# Binder mutations against a Pseudomonas Mor transcription activator domain-containing protein

The target was the Mor transcription activator domain-containing protein of Pseudomonas sp. 8Z.

Target sequence: MKSVLEHAINKKLDNPKAAEELARDCVVELCNVIGGQVLYIPLGRTIELAIRNQEIFEEWKSGDPVANIAKRHRISSQTTYDIIAKERQSRRQEK

Starting minibinder sequence: SLSEEERKRNAVINREAYIKVAMRKAKDKEKAIEILKEGIEELREEYGVDVSRLEKLLERLANQ

Computed backbone of the complex, before any changes:
């Protein structure tokens, strides 16, 4: 876990020392919160899609036109509206 | 470079466009009415927008 996080962080920061320190701190914090629990870890693509869909929704909420969103994320306007609809439904159920 | 007011106006335009698209894709009239009601409430409560035109549309749909 630590070395996977360290690699991912360094790809963004290009700072090996900071990436190692952040990765160590993240693992400690996760263990303090969820240690001893049984968790389902979804596929990485599932998480990546969820993060992208949340980003699309926030861009739409802030007034970015759907055509711009669709072009930026290399998807259709129809797919963009489908994502927005799913995010709205999901947020209604999180009360 | 966009002001907060311009962003808010663009967000309103986005929500109006979403209502149109979502209503066209609705499987039946009851779903279209649900989408329109939700959109009207959101525009009124979150943005303080005059929704009179949309409320007239809702009345026409409900009376068909």

All structures and binding effects described here were predicted by computation, and none was measured experimentally.

## 1. Asn14→Ala + Tyr18→Leu

On the binder's first helix, Asn14 hydrogen-bonded to the backbone of target Trp60 and Asp64 and lay against Trp60 and Gly63, while Tyr18 rested among target Trp60, Tyr81, Ile84, Ala85 and Arg88. The mutant was a far poorer predicted binder than the starting sequence and could not be placed reliably on the target. Alanine has no side-chain amide and leucine covers less surface than tyrosine, so either loss could have been responsible.

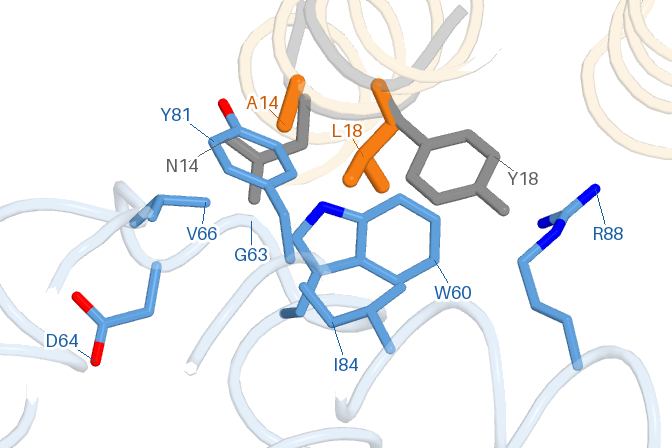
Tyr18→Leu + Asn14→Ala overlaid on the parent's pose near target Trp60, Asp64 and Tyr81, with old side chains gray, new ones orange and target residues blue. These views use one predicted model apiece and draw its polar contacts as dashes; a bond that most other predictions lack is treated as absent in the text.

## 2. Asn10→Glu + Ala17→Phe

Binder Asn10 lay against Gly63 in a target loop, and Ala17, further along the first helix, grazed target Tyr81. Together the mutations gave a far poorer predicted binder, with no dependable binding geometry. A negative charge near the target's Asp64 may have been unfavorable, or the phenyl ring may have lacked room.

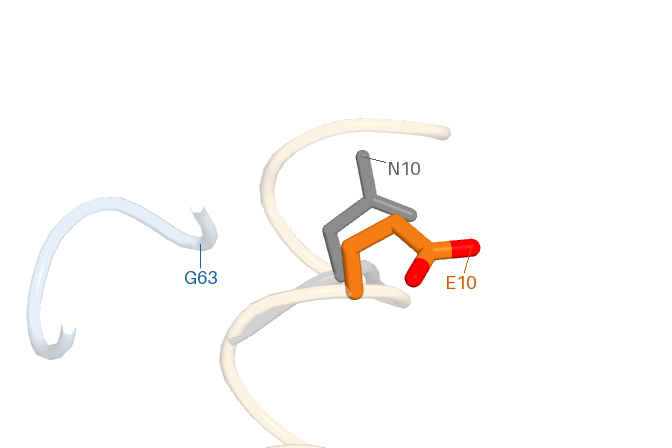
Asn10→Glu beside target Gly63.

## 3. Arg15→Glu + Ala17→Met + Lys25→Arg

In the first helix, Arg15 touched target Trp60 but sat close to the like-charged Arg88. Ala17 grazed target Tyr81, and Lys25 formed a salt bridge with target Asp82. This mutant was a better predicted binder and became the parent sequence.

Glu15 now formed a salt bridge with Arg88. Arg25 kept the bridge to Asp82 and also lay against target Gln78, whereas Met17 still made only slight contact with Tyr81. On the second helix, binder Glu46 gained a salt bridge with target Lys61, and Tyr47 a hydrogen bond to that residue's backbone. Turning repulsion into attraction at Arg88 was a plausible source of the gain, although no mutation was tested alone.

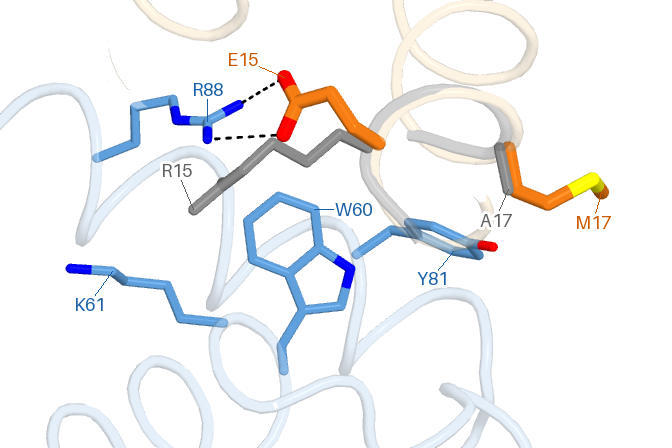
Arg15→Glu + Ala17→Met with target Trp60, Lys61, Tyr81 and Arg88.

## 4. Ala11→Tyr + Glu15→Gln + Val21→Trp

Binder Ala11 lightly touched target Lys61 and Gly63, Glu15 paired with target Arg88, and Val21 rested on target Tyr81. The mutant was a poorer predicted binder than the parent sequence.

Tyr11 settled against target Trp60 and Lys61, while Trp21 hydrogen-bonded to Gln78 and spread over Gln78, Tyr81, Asp82 and Ala85. However, Gln15 offered Arg88 only a hydrogen bond, binder Arg25 lost contact with Gln78, and Tyr47 lost its bond to the Lys61 backbone. The large rings seemed to displace existing interactions, and their added surface apparently did not make up for this and the lost charge pair.

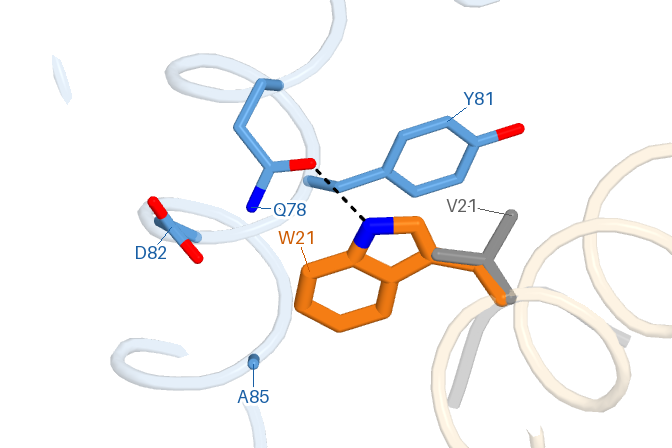
Val21→Trp with target Gln78, Tyr81, Asp82 and Ala85.

## 5. Asn14→Ala + Met17→Ala

Binder Asn14 bonded to the backbone of target Trp60 and Asp64, whereas Met17 only skimmed target Tyr81. A far poorer predicted binder resulted, and its position on the target was uncertain. Since the starting sequence had docked with alanine at position 17, loss of the Asn14 amide was the likelier cause.

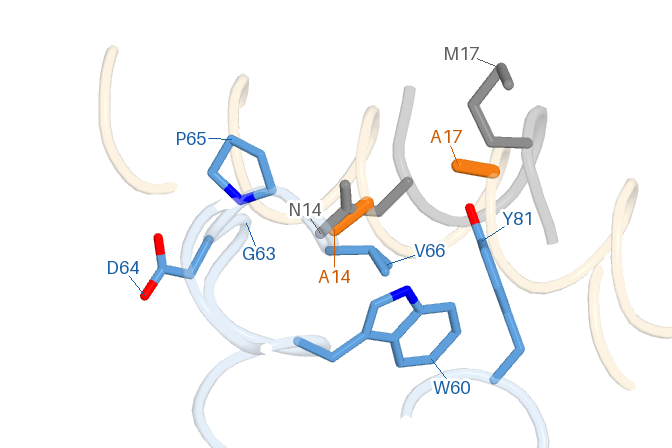
Asn14→Ala + Met17→Ala overlaid on the parent's pose, with target Trp60, Gly63, Asp64 and Tyr81.

## 6. Asn10→Arg + Arg25→Gln + Glu38→Arg

In the parent sequence, Asn10 touched target Gly63, Arg25 met target Gln78 and Asp82, and Glu38 of the second helix lay along target Arg92 in a salt bridge. The mutant proved a far poorer predicted binder, for which no credible complex emerged. Glutamine could not balance the charge of Asp82, and Arg38 would have faced another arginine, so the electrostatic match had probably suffered on both helices.

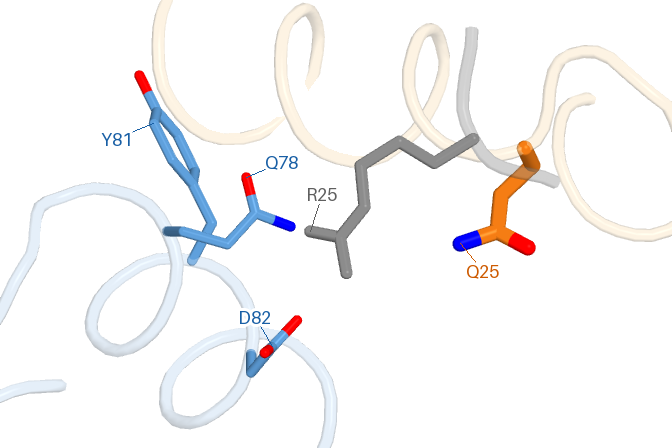
Arg25→Gln overlaid on the parent's pose, with target Gln78, Tyr81 and Asp82.

## 7. Asn14→Ala + Val21→Leu + Arg25→Leu

These first-helix residues contacted the target backbone at Trp60 and Asp64 (Asn14), the Tyr81 ring (Val21), and Gln78 and Asp82 (Arg25). Their replacement made a far poorer predicted binder without a well-defined docking mode. Aliphatic side chains could supply neither the hydrogen bonds nor the salt bridge, which may have explained the decline. The effect of Leu21 could not be separated.

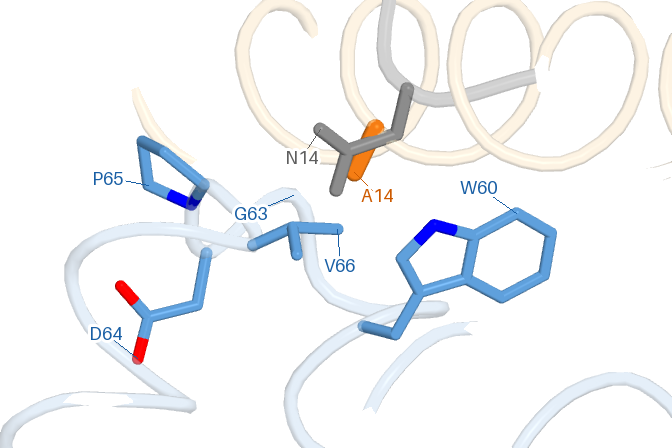
Asn14→Ala overlaid on the parent's pose, with target Trp60, Gly63 and Asp64.

## 8. Arg25→Ala + Glu34→Met

Binder Arg25 touched target Gln78 and paired with Asp82, while Glu34, on the second helix, paired with target Arg92. The mutant was a poorer predicted binder. Ala25 made no persistent contact with the target, and Met34 merely brushed Arg92. Losing these charge pairs probably weakened the modelled interaction, but a complex still formed, so Arg25 appeared dispensable for docking itself.

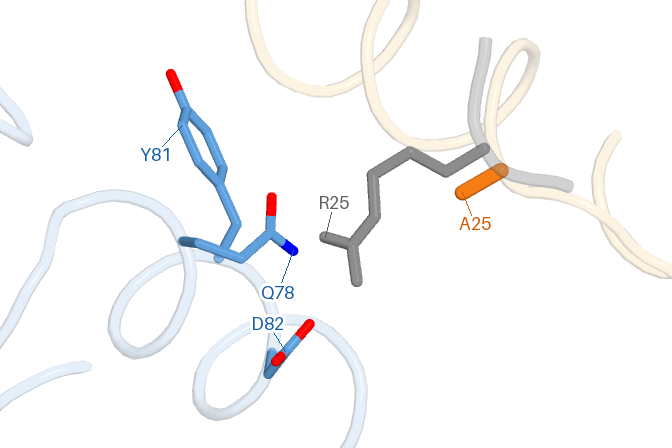
Arg25→Ala with target Gln78, Tyr81 and Asp82.

## 9. Asn14→Thr + Glu15→Asp + Tyr47→Lys

Binder Asn14 bonded to the target backbone at Trp60 and Asp64, Glu15 paired with target Arg88, and Tyr47 bonded to the backbone of target Lys61. Relative to the parent sequence, this was a far poorer predicted binder, and its placement was unresolved. Threonine and aspartate kept polarity and charge, respectively, but may have lacked the reach. Lys47 would also have brought a positive charge near Lys61.

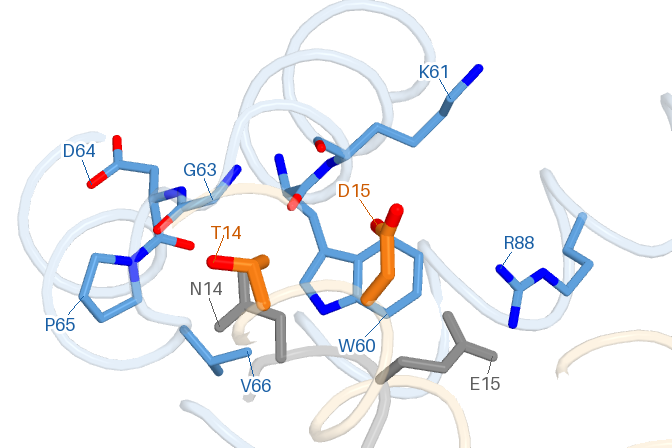
Asn14→Thr + Glu15→Asp overlaid on the parent's pose, with target Trp60, Asp64 and Arg88.

## 10. Asn14→Thr + Glu46→Asp

Binder Asn14 held the backbone of target Trp60 and Asp64, and Glu46 formed a salt bridge with neighboring Lys61. Although chemically modest, the mutations produced a far poorer predicted binder with no trustworthy pose. A threonine hydroxyl probably could not reproduce the bonding geometry of an amide, though shortening the acid at position 46 may also have contributed.

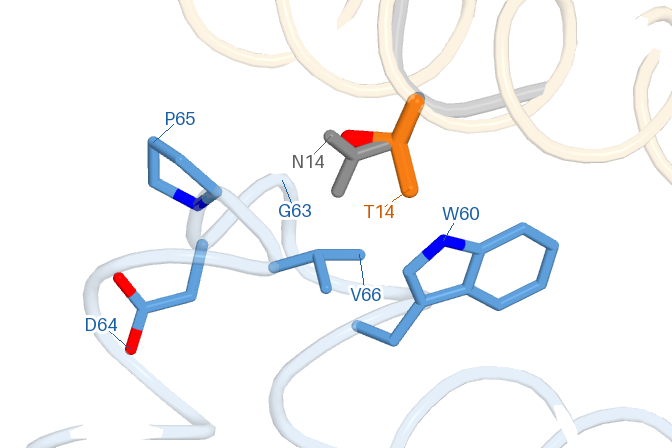
Asn14→Thr overlaid on the parent's pose, with target Trp60, Gly63 and Asp64.

## 11. Val21→Glu + Arg25→Met + Glu42→Asp

Binder Val21 rested on target Tyr81, Arg25 engaged target Gln78 and Asp82, and second-helix Glu42 paired, in this parent's model, with target Lys61. The mutant was a far poorer predicted binder and was not docked convincingly. Glu21 would have placed an acid against an aromatic ring and near Asp82, just as Met25 removed the compensating positive charge. The shorter Asp42 may also have missed its partner.

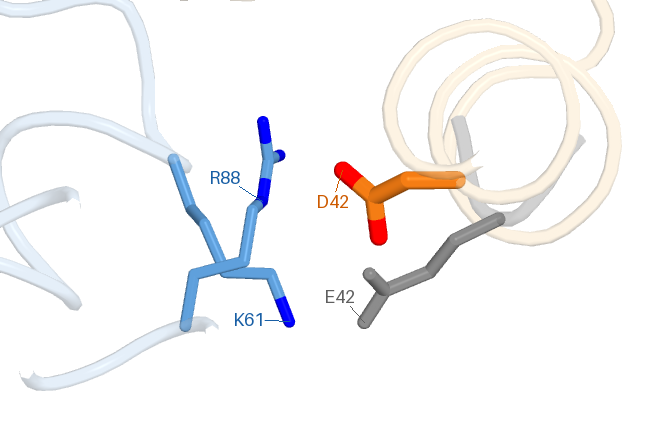
Glu42→Asp overlaid on the parent's pose, with target Lys61 and Arg88.

## 12. Glu34→Asp + Ile35→Ser

On the binder's second helix, Glu34 formed a salt bridge with target Arg92, and Ile35 made only glancing contact with target Arg88, Gln89 and Arg92. The mutant was a better predicted binder and was carried forward as the new parent sequence.

Asp34 had no lasting target contact, but Ser35 hydrogen-bonded to Arg92 through both its backbone and its side chain. A small polar residue probably suited this charged surface better than isoleucine, although the mutations were not separated. The salt bridge from position 34 was evidently expendable in this setting.

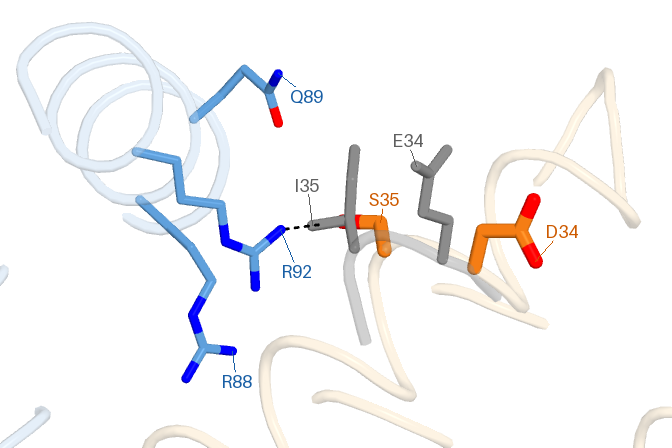
Ile35→Ser + Glu34→Asp with target Arg88, Gln89 and Arg92.

## 13. Tyr18→Asn + Glu38→Gly

Binder Tyr18 nestled among target Trp60, Tyr81, Ile84 and Ala85, while Glu38 lay along target Arg92 and paired with its charge. This combination was a far poorer predicted binder, lacking a reliable bound structure. Asparagine was probably too small and polar for the hydrophobic patch, and glycine both removed a salt bridge and could have loosened the second helix.

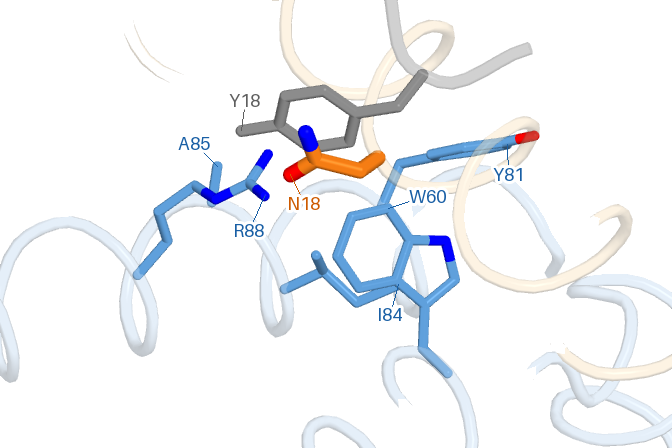
Tyr18→Asn overlaid on the parent's pose, with target Trp60, Tyr81, Ile84 and Ala85.

## 14. Arg7→Gln + Gly39→His + Glu42→Lys

Binder Arg7 skimmed target Ser62 and Gly63, and Gly39 lightly touched target Arg88 and Arg92, the arginines with which Glu42 now formed salt bridges. The result was a far poorer predicted binder whose orientation remained undetermined. Charge reversal at position 42 offered the simplest explanation, though histidine may also have crowded the space left by glycine.

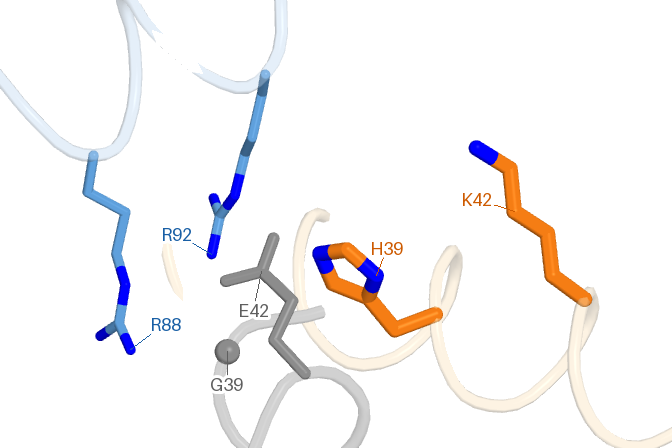
Gly39→His + Glu42→Lys overlaid on the parent's pose, with target Arg88 and Arg92.

## 15. Tyr18→Phe + Arg25→Asp + Gly39→Asp

In the parent sequence, Tyr18 filled the target patch around Trp60 and Tyr81, Arg25 met target Gln78 and Asp82, and Gly39 grazed target Arg88 and Arg92. The mutant was a far poorer predicted binder, with no secure placement. Asp25 would probably have repelled Asp82, and Asp39 may have lacked room despite its complementary charge. Because phenylalanine kept the ring but came with these other changes, the importance of the tyrosine hydroxyl remained open.

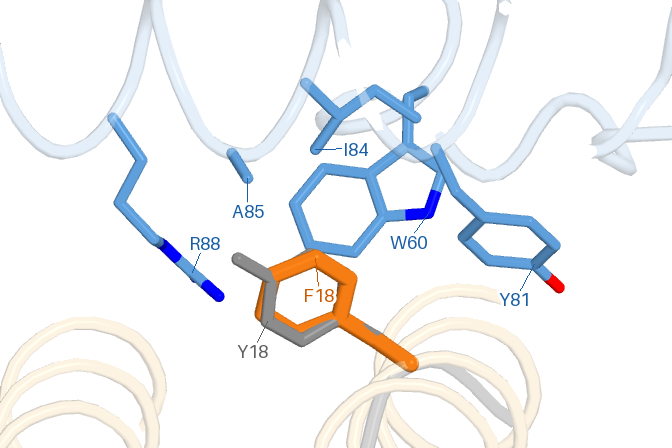
Tyr18→Phe overlaid on the parent's pose, with target Trp60, Tyr81, Ile84 and Arg88.

## 16. Arg7→Asn + Asn10→Gln + Glu46→Asp

Binder Arg7 brushed target Ser62 and Gly63, Asn10 lay against Gly63, and Glu46 paired with target Lys61. These substitutions yielded a far poorer predicted binder that could not be positioned with certainty. The contacts did not readily explain so large a decline, although side-chain length may have mattered at positions 10 and 46.

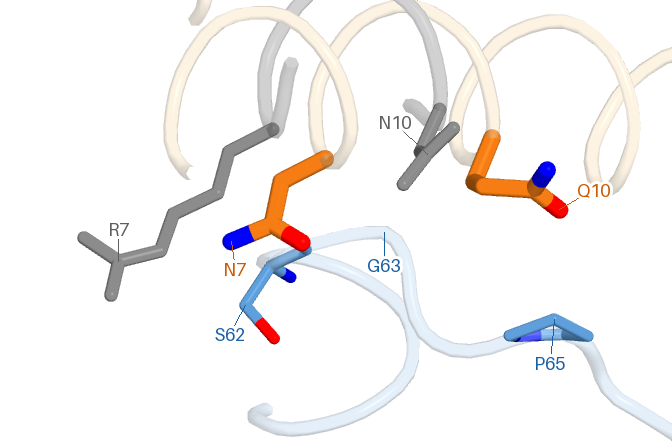
Arg7→Asn + Asn10→Gln with target Ser62, Gly63 and Pro65.

## The final design and the target's preferences

The best design was mutant 12, which carried Arg15→Glu + Ala17→Met + Lys25→Arg + Glu34→Asp + Ile35→Ser. It was a far better predicted binder than the starting sequence, and its interface was modelled with confidence.

Final sequence: SLSEEERKRNAVINEEMYIKVAMRRAKDKEKAIDSLKEGIEELREEYGVDVSRLEKLLERLANQ

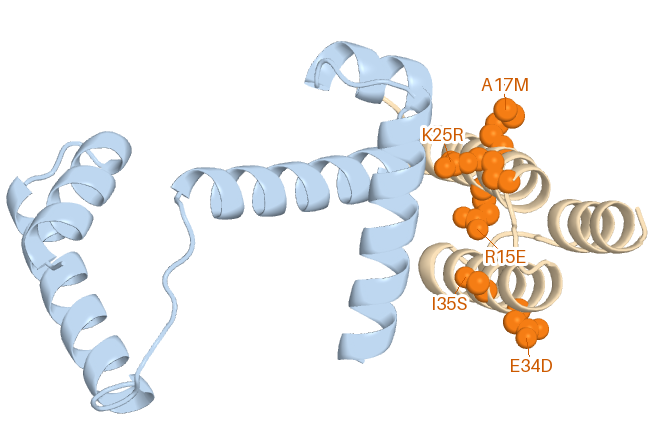
The final complex, with the target pale blue, the binder pale orange and side chains that differ from the start as orange spheres.

On the binder's first helix, the predictions favored an asparagine at position 14 to bond with the backbone of target Trp60 and Asp64, and a tyrosine at 18 to cover Trp60, Tyr81, Ile84 and Ala85. Every mutant that altered either was a far poorer predicted binder, although each also carried other mutations. The same held for Asn10, beside target Gly63. A compact Val21 suited the contact with target Tyr81.

Around this core, the predictions favored complementary charge: Glu15 against target Arg88, Arg25 against Asp82, Glu38 against Arg92, Glu42 against Arg88 and Arg92, and Glu46 against Lys61. Hydrogen bonds from binder Ser35 to target Arg92, and from Tyr47 to the Lys61 backbone, completed the interface.

The predictions argued against positive charges facing the target's Lys61, Arg88 and Arg92, acids near its Asp82, and shortening the binder's glutamates at 15, 42 and 46. They also gave no support to large rings at binder positions 11, 17 and 21, or to filling the space at Gly39. Overall, matched charges and well-placed hydrogen bonds were favored over added bulk.